The target is a histidine kinase from Aliidiomarina, or possibly one domain of it. Its binding site is a helical surface with hydrophobic residues in the middle and polar and charged ones around them. The binder is an antibody Fv, numbered sequentially along each chain.

Target sequence: MNSRNNQAIDWDLINQYRTLLGHDGLNDSIAMLQRVMPDYVVELKAAVVARDERTTRSQAHKIKGSCRSLGLMRVGEVMAWLEKEQWQWQEVDETVAAWPAQFEQDSALLTQG

Starting design: VH: EVQLQESGPSLVKPSQTLSLTCSVTGDFIDFILMSWIRKFPGNKLEYMGYISLSGRKYYHPSLKSRISITRDTSKNQYYLQLNSVTTEDTATYYCARLFFVYWGQGTSVTVSS VL: DIVLTQSPATLSVTPGDSVSLSCRASQSVSKQFHWYQQKSHESPRLLIKYISKLESGIPSRFSGSGSGTDFTLSINSVETEDFGMYFCQQLGPGTATFGGGTKLEIK

A model of the two together, with the target as the first chain:
Amino acid sequence: MNSRNNQAIDWDLINQYRTLLGHDGLNDSIAMLQRVMPDYVVELKAAVVARDERTTRSQAHKIKGSCRSLGLMRVGEVMAWLEKEQWQWQEVDETVAAWPAQFEQDSALLTQG
Amino acid sequence: EVQLQESGPSLVKPSQTLSLTCSVTGDFIDFILMSWIRKFPGNKLEYMGYISLSGRKYYHPSLKSRISITRDTSKNQYYLQLNSVTTEDTATYYCARLFFVYWGQGTSVTVSS
Amino acid sequence: DIVLTQSPATLSVTPGDSVSLSCRASQSVSKQFHWYQQKSHESPRLLIKYISKLESGIPSRFSGSGSGTDFTLSINSVETEDFGMYFCQQLGPGTATFGGGTKLEIK
Repeated sequence: MNSRNNQAIDWDLINQYRTLLGHDGLNDSIAMLQRVMPDYVVELKAAVVARDERTTRSQAHKIKGSCRSLGLMRVGEVMAWLEKEQWQWQEVDETVAAWPAQFEQDSALLTQG
Repeated sequence: EVQLQESGPSLVKPSQTLSLTCSVTGDFIDFILMSWIRKFPGNKLEYMGYISLSGRKYYHPSLKSRISITRDTSKNQYYLQLNSVTTEDTATYYCARLFFVYWGQGTSVTVSS
Repeated sequence: DIVLTQSPATLSVTPGDSVSLSCRASQSVSKQFHWYQQKSHESPRLLIKYISKLESGIPSRFSGSGSGTDFTLSINSVETEDFGMYFCQQLGPGTATFGGGTKLEIK
């Protein structure tokens, strides 16, 4: 269940980045996240395939922190669920399969501002 | 929980180089913007500069000729180097995650002959 | 260059008093304006972000207000753990600026 009232982007945080770094500095940071995230997802999926709960939760924690550091709150909340909550592996399979598309959608919003 | 710890010498002679390390432990955070701030005797805070997620650097103009901020992401360490110190550089030095939730414990540095 | 001027420099109060701490900017600043507390021998702690948004874990007796050049941190019914330094801070292009601080001390 998606969180009620959860915005996709923390625009206050993004505006702080834009104020401090300018457009180019913000865009460089977003581009770097977009560049490394496929590798993070590969590592997460490998842990899920292996049913390795400890590594799954640890990798979810890493992805959550990376997303929240650039204001990607909605996709970060999914990783918070994966890190902390009680779930079944079938739920995890479905969630992790869908997550990269949502990340792409939400991170594209950062580049439109 | 993220923890930041500053380390380095507590006493430095005038004209020498001050070198400090900020070590980050706890959470897996690859995407942080790290800054250095100092507090002078008398409680005045001065923002010294930062290194961004993409490696961009900013130095306060009053320090620009003397300061270097660097990092080693494989060690989760951030570094401050301040050349040609004088007694006016006596202060408590902090590393802080910019946007301001996490500060290190601070390390006191006295510049004296 | 933006200067943040905090007043008073020292404020002596009795626990239970309600107080307001002032921060005035030399020119108009944006929503990127924050308040920190620093107790003796501790690192600064974020209290209020974006002028008026209470940071998680901070007691509701703290509040912030203001706009443009004039900003206020209010503490309703000061408790003994509230004594210490309070700094305002603004974020601008390439840098951050701090106020000179207000010391809140027991009367």

At the outset, heavy-chain F31 lies against target M32, L33, V36, Y40 and S66, while residues from both chains surround target Q16 and L20. Heavy-chain R56 and light-chain K31 form salt bridges with target D28 and D12, respectively.

All structures and effects here are computed, not measured, and come from comparing predicted interfaces. Each design is built on and judged against the template, the best design so far.

## Design 1: Two tyrosines

Heavy-chain Y50K + light-chain Y50W replaces one tyrosine touching target L20 and L21 and another that contacts D12 and hydrogen-bonds to Q16. Predicted affinity stays about the same. The lysine keeps both leucine contacts and bonds to the L20 backbone. The tryptophan covers D12 and Q16 without the hydrogen bond, suggesting that a broad ring may suffice there.

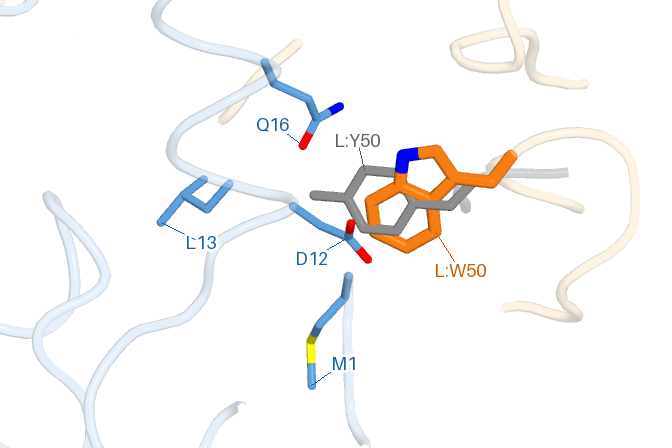
Light-chain Y50W beside target D12, L13 and Q16, with the old side chain gray, the new one orange and target residues blue. In every panel, a dashed line is a polar contact in that particular model; the text follows the consensus of the predictions, so the two can differ.

## Design 2: The third loops

In heavy-chain F100I + light-chain L91I, the original phenylalanine has no consistent target contact, and the leucine touches target Q16 and L20. Judged against the template, the pair confers essentially no change in predicted binding. Light-chain I91 keeps the same partners and heavy-chain I100 gains none, as seems reasonable for swaps that preserve hydrophobic character.

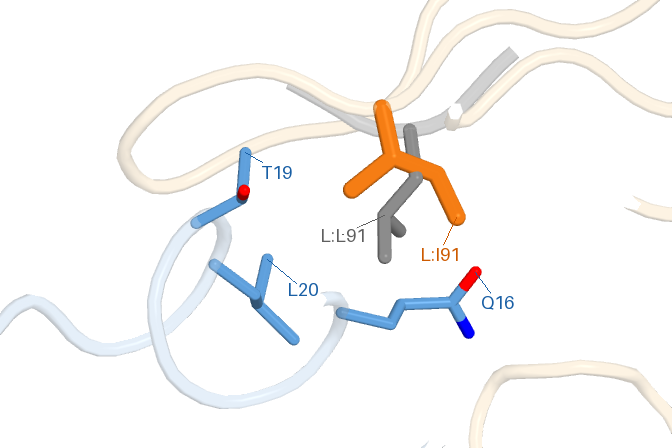
Light-chain L91I with target Q16, T19 and L20.

## Design 3: Heavy-chain 30

Heavy-chain D30L replaces an aspartate that only grazes target Y40. The mutation leaves the binder predicted to bind much as before. The leucine meets target L33 and S66, and its backbone bonds to S69, but neighboring heavy-chain F31 loses Y40 and S66. The gains and losses may cancel.

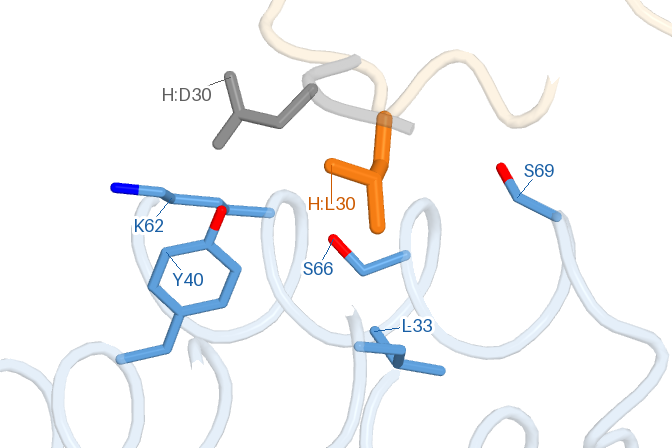
Heavy-chain D30L with target L33, Y40, S66 and S69.

## Design 4: Light-chain 50 and 91

Light-chain Y50H + L91K changes the tyrosine on target D12 and Q16 and the leucine on Q16 and L20. The binder's modelled hold is far weaker, and no reliable pose emerges. A charge beside target L20 could be costly, as could the smaller, more polar ring, but the two effects cannot be separated.

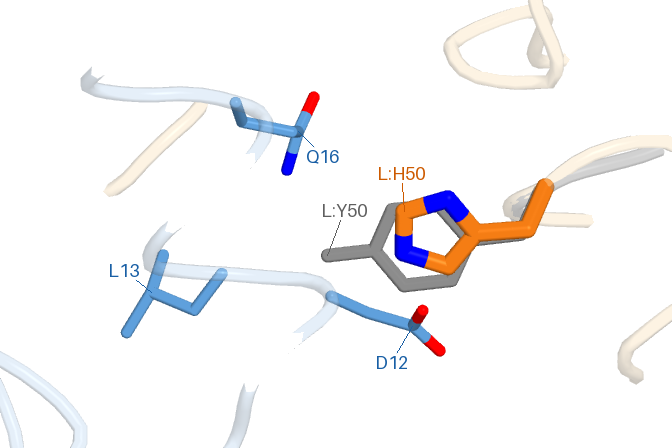
Light-chain Y50H laid onto the earlier design's pose, near target D12, L13 and Q16.

## Design 5: A leucine and a glycine

Heavy-chain L33V + light-chain G92Q alters a leucine touching target L20 and L21 and a glycine that brushes T19 and L20. Predicted binding improves, and this becomes the template.

The valine adds target Y17 to its partners, while the glutamine only skims T19. Hydrogen bonds appear from heavy-chain Y50 to the target L20 backbone, and from light-chain Q32 to T19 and the N15 backbone. The Fv may seat more snugly, though neither mutation can be credited alone.

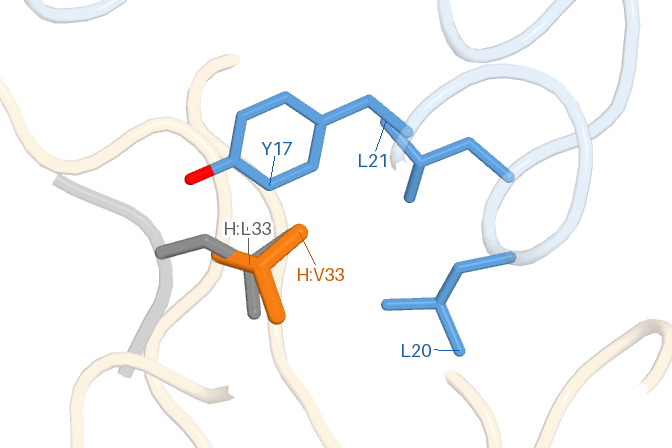
Heavy-chain L33V with target Y17, L20 and L21.

## Design 6: Heavy-chain 27

Heavy-chain D27T replaces an aspartate resting against target H61. The prediction flags a large affinity loss. The threonine finds no lasting partner, and heavy-chain V33 loses target L20 and L21, although other contacts form. The aspartate may help position the whole loop, since its own contact hardly explains so large an effect.

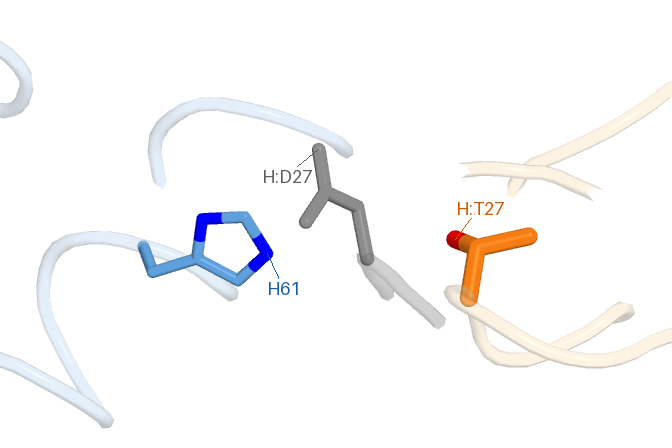
Heavy-chain D27T beside target H61.

## Design 7: Two loops

Heavy-chain F28S + D30E, with light-chain P93N, changes a phenylalanine now without steady contact, an aspartate bonded to target S66 and a proline grazing T19. Predicted affinity goes down. The glutamate reaches target M32 and bonds to Y40, while the serine and asparagine contribute little. Light-chain Q32 loses its hydrogen bonds, perhaps because the loops settle differently.

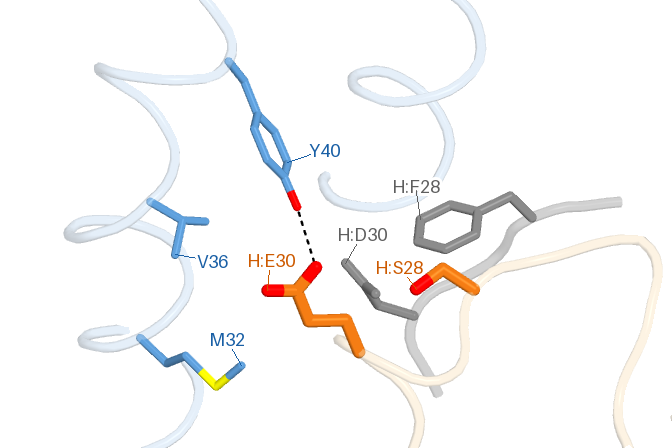
Heavy-chain D30E + F28S near target M32, V36 and Y40, with the old binder laid onto the new pose.

## Design 8: The second heavy-chain loop

Heavy-chain Y50F + S54W removes the hydroxyl bonded to the target L20 backbone and enlarges a serine touching D28. Against the template, the pair confers greatly diminished predicted binding. The phenylalanine still touches target L20 and L21, and the tryptophan reaches S29, M32 and L33, but heavy-chain V33 loses L20 and L21. The added bulk may displace the binder, or the missing bond may matter.

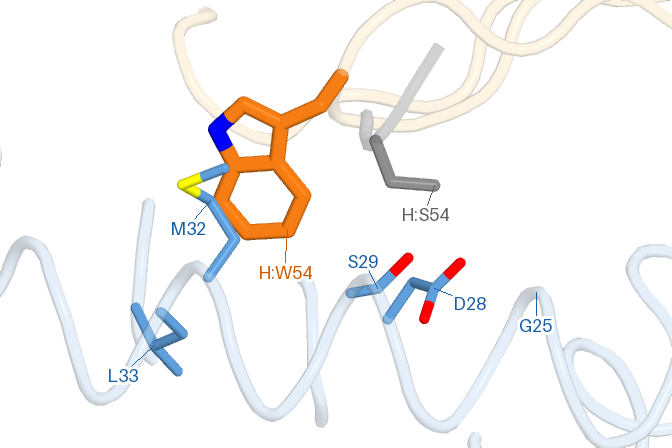
Heavy-chain S54W with target D28, S29, M32 and L33.

## Design 9: Around target D12

Light-chain K31R + Y50M replaces the lysine paired with target D12 and the tyrosine that covers D12 and Q16 and now bonds to the D12 backbone. The binder is predicted to bind worse. Neither new residue holds a steady contact, so keeping the positive charge does not preserve the salt bridge here. Heavy-chain D27 pairs with target K64 but also nears the like-charged E83, hinting at a shifted pose.

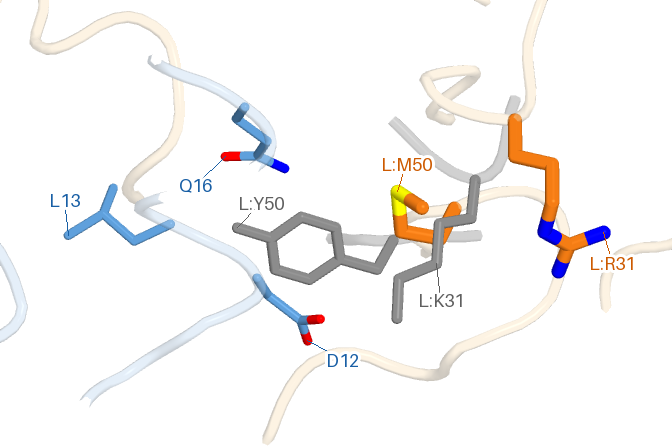
Light-chain K31R + Y50M near target D12, L13 and Q16.

## Design 10: An arginine and a threonine

Heavy-chain R56A + light-chain T95W changes an arginine that lies along target D24 and G25 and pairs with D28, plus a threonine brushing L20. The modelled hold is weaker. The alanine loses the arginine's contacts, the tryptophan merely grazes L20, and light-chain G94 loses its backbone bond to that residue. Either lost polar link could contribute.

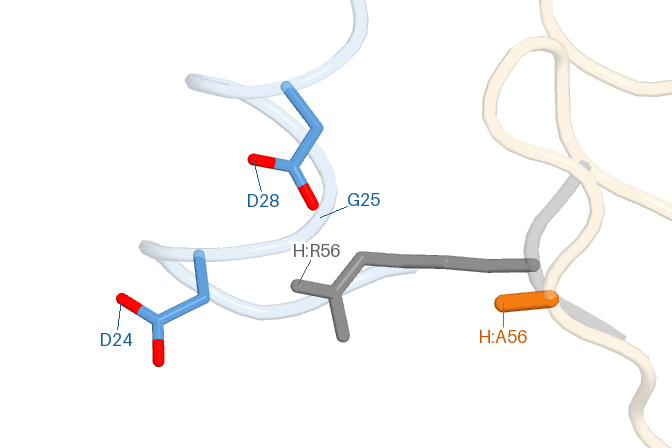
Heavy-chain R56A with target D24, G25 and D28.

## Design 11: An arginine and a glutamine

In heavy-chain R97W + light-chain Q32N, the original arginine skims target S69, while the glutamine touches Q16 and bonds to N15 and T19. Predicted binding is about unchanged. The tryptophan has no regular partner, and the shorter asparagine keeps only Q16. The glutamine's bonds may be dispensable, or offset by new contacts from heavy-chain D30 to target Y40 and heavy-chain L98 to target L13.

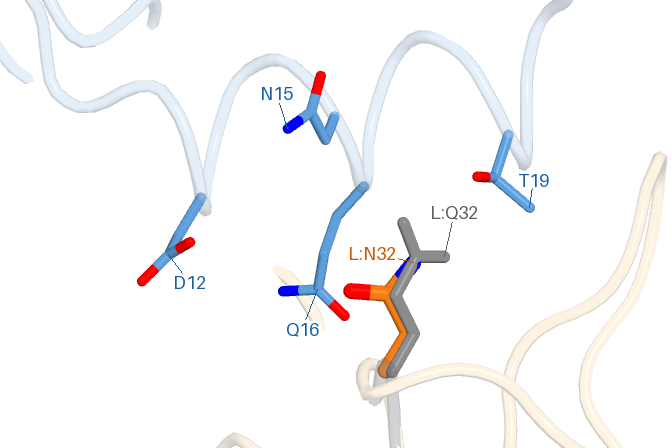
Light-chain Q32N with target N15, Q16 and T19.

## Design 12: Heavy-chain 53

Heavy-chain L53R replaces a leucine touching target S29 and M32. The prediction flags little or no effect on affinity. The arginine keeps only M32, plausibly through its aliphatic stem, with the charge left in solvent.

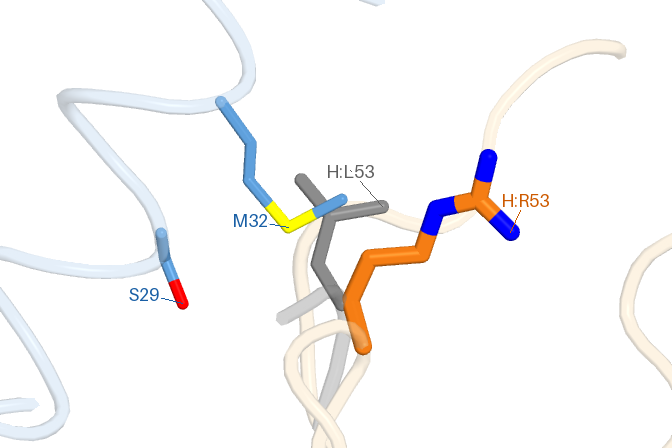
Heavy-chain L53R with target S29 and M32.

## Design 13: Heavy-chain 100

Heavy-chain F100N replaces a phenylalanine that touches target L13 in this template. Predicted affinity falls. The asparagine makes no stable contact, and heavy-chain V33 loses target L20. Isoleucine was tolerated in design 2 without touching the target, so hydrophobic bulk here may chiefly support the binder's own structure.

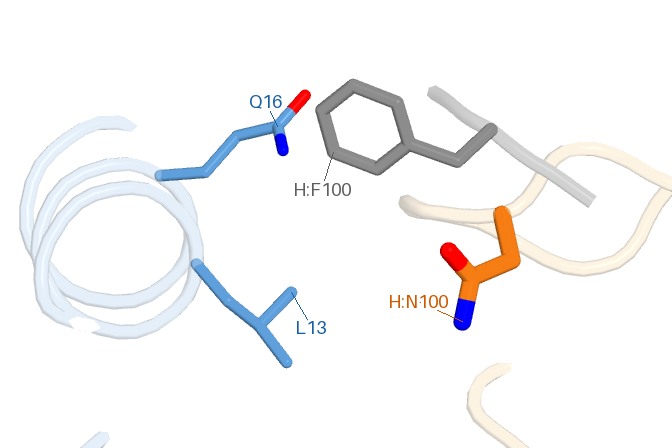
Heavy-chain F100N near target L13 and Q16.

## Design 14: Proline and glycine

Light-chain Y50P + L91G replaces the tyrosine on target D12 and Q16 and the leucine on Q16, T19 and L20. Relative to the template, predicted binding is greatly diminished, and the model cannot place the binder with confidence. Both mutations strip away surface that meets Q16, and both could disturb the loop backbones.

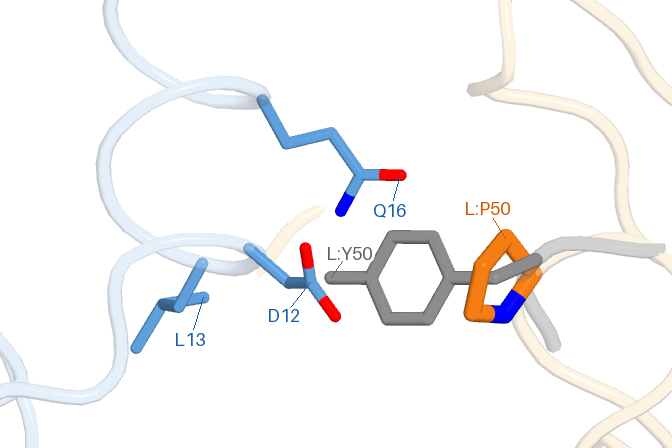
Light-chain Y50P laid onto the earlier design's pose, near target D12, L13 and Q16.

## Design 15: Light-chain 50

Light-chain Y50N changes only the tyrosine covering target D12 and Q16. It makes the binder bind worse in the prediction. The asparagine bonds to D12 but leaves Q16, while light-chain K31 loses its salt bridge and light-chain Q32 its hydrogen bonds. Together with the earlier variants, this suggests that a large aromatic face matters more here than a hydrogen bond.

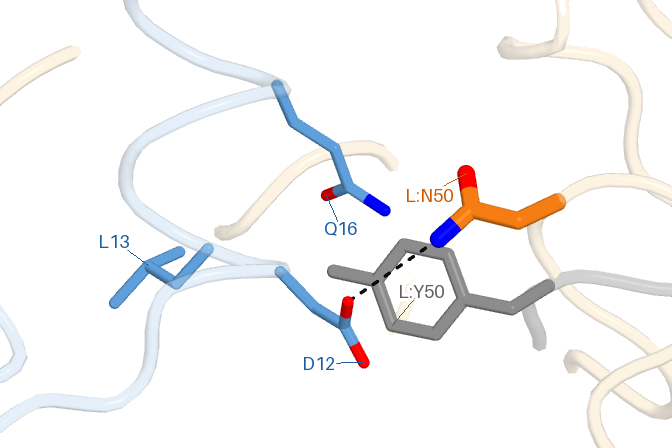
Light-chain Y50N with target D12, L13 and Q16.

## Design 16: Heavy-chain 32

Heavy-chain I32W enlarges an isoleucine touching target Y17 and L70. The modelled hold is stronger, and this becomes the template. The tryptophan itself only brushes target S69, but heavy-chain F31 regains target Y40 and heavy-chain R97 bonds to S69. The benefit is probably indirect, through repositioning of nearby side chains.

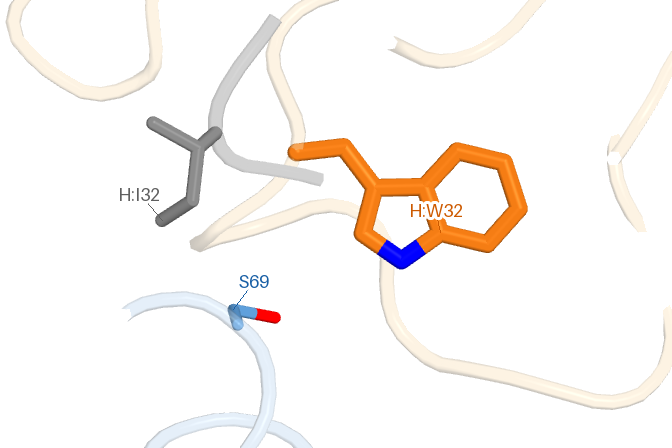
Heavy-chain I32W near target S69, with the old binder laid onto the new pose.

## Design 17: Heavy-chain 33

Heavy-chain V33W replaces the valine now resting on target Y17 and L21. Predicted binding is reduced. The tryptophan keeps both partners and adds S29, but heavy-chain F31 loses target M32 and the bond from heavy-chain R97 to target S69 disappears. A spot that accepts leucine or valine may be too tight for this ring.

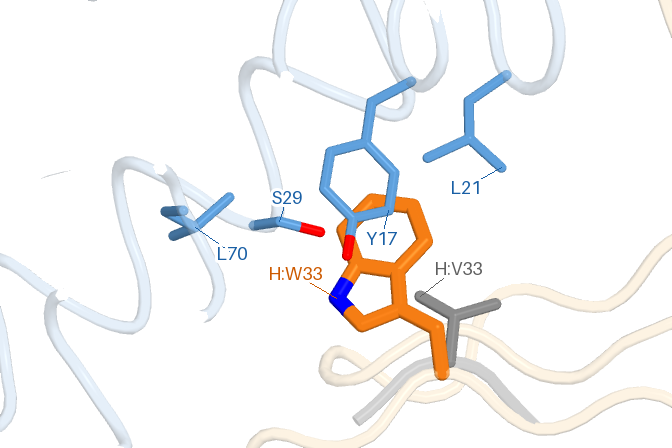
Heavy-chain V33W with target Y17, L21, S29 and L70.

## Design 18: Three loops

Heavy-chain S54T + L98F, with light-chain G94Q, changes a serine on target D28, a leucine on L20 and a glycine bonded to L20 through the backbone. The prediction flags an affinity gain, and this becomes the template.

The threonine adds target M32. The phenylalanine spans target Q16, Y17 and L20, taking over much of the role of heavy-chain F99, and the glutamine's backbone bonds to both T19 and L20. Modest enlargement may fill the interface better, though no mutation is tested alone.

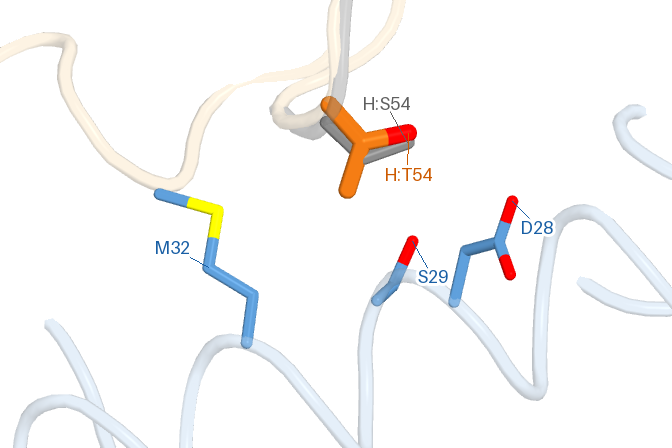
Heavy-chain S54T with target D28, S29 and M32.

## What the target favors

Design 18 is the best overall, with a confidently modelled interface and predicted binding far better than at the start. It carries heavy-chain I32W + L33V + S54T + L98F and light-chain G92Q + G94Q.

Final design: VH: EVQLQESGPSLVKPSQTLSLTCSVTGDFIDFWVMSWIRKFPGNKLEYMGYISLTGRKYYHPSLKSRISITRDTSKNQYYLQLNSVTTEDTATYYCARFFFVYWGQGTSVTVSS VL: DIVLTQSPATLSVTPGDSVSLSCRASQSVSKQFHWYQQKSHESPRLLIKYISKLESGIPSRFSGSGSGTDFTLSINSVETEDFGMYFCQQLQPQTATFGGGTKLEIK

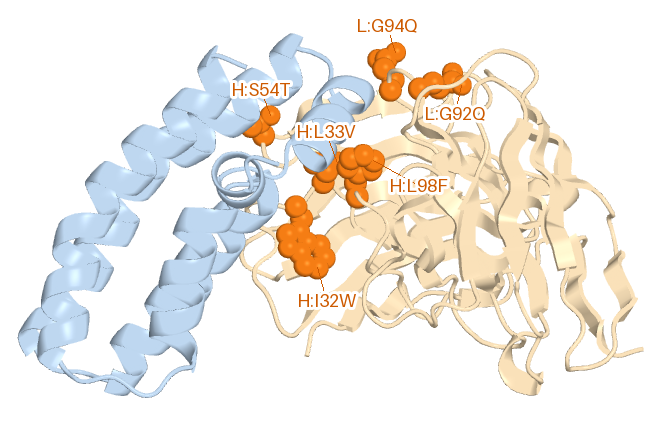
The final complex, with the target pale blue, the binder pale orange and side chains that differ from the start shown as orange spheres.

The predictions favor hydrophobic cover for target Y17, L20 and L21, supplied by a compact residue at heavy-chain 33 and aromatics at heavy-chain 50 and 98. Heavy-chain F31 covers the second patch, around target M32, L33 and V36, with tryptophan favored beside it at heavy-chain 32. Target Q16 suits a large aromatic at light-chain 50 and an aliphatic residue at light-chain 91.

At the rim, the favored designs keep heavy-chain R56 and light-chain K31 opposite target D28 and D12, along with hydrogen bonds to the target backbone at T19 and L20. The predictions argue against replacing heavy-chain D27, making heavy-chain 100 polar, shrinking light-chain 50 or putting tryptophan at heavy-chain 33. Tryptophan at heavy-chain 54 and lysine or glycine at light-chain 91 are also suspect, although each appears only alongside another mutation.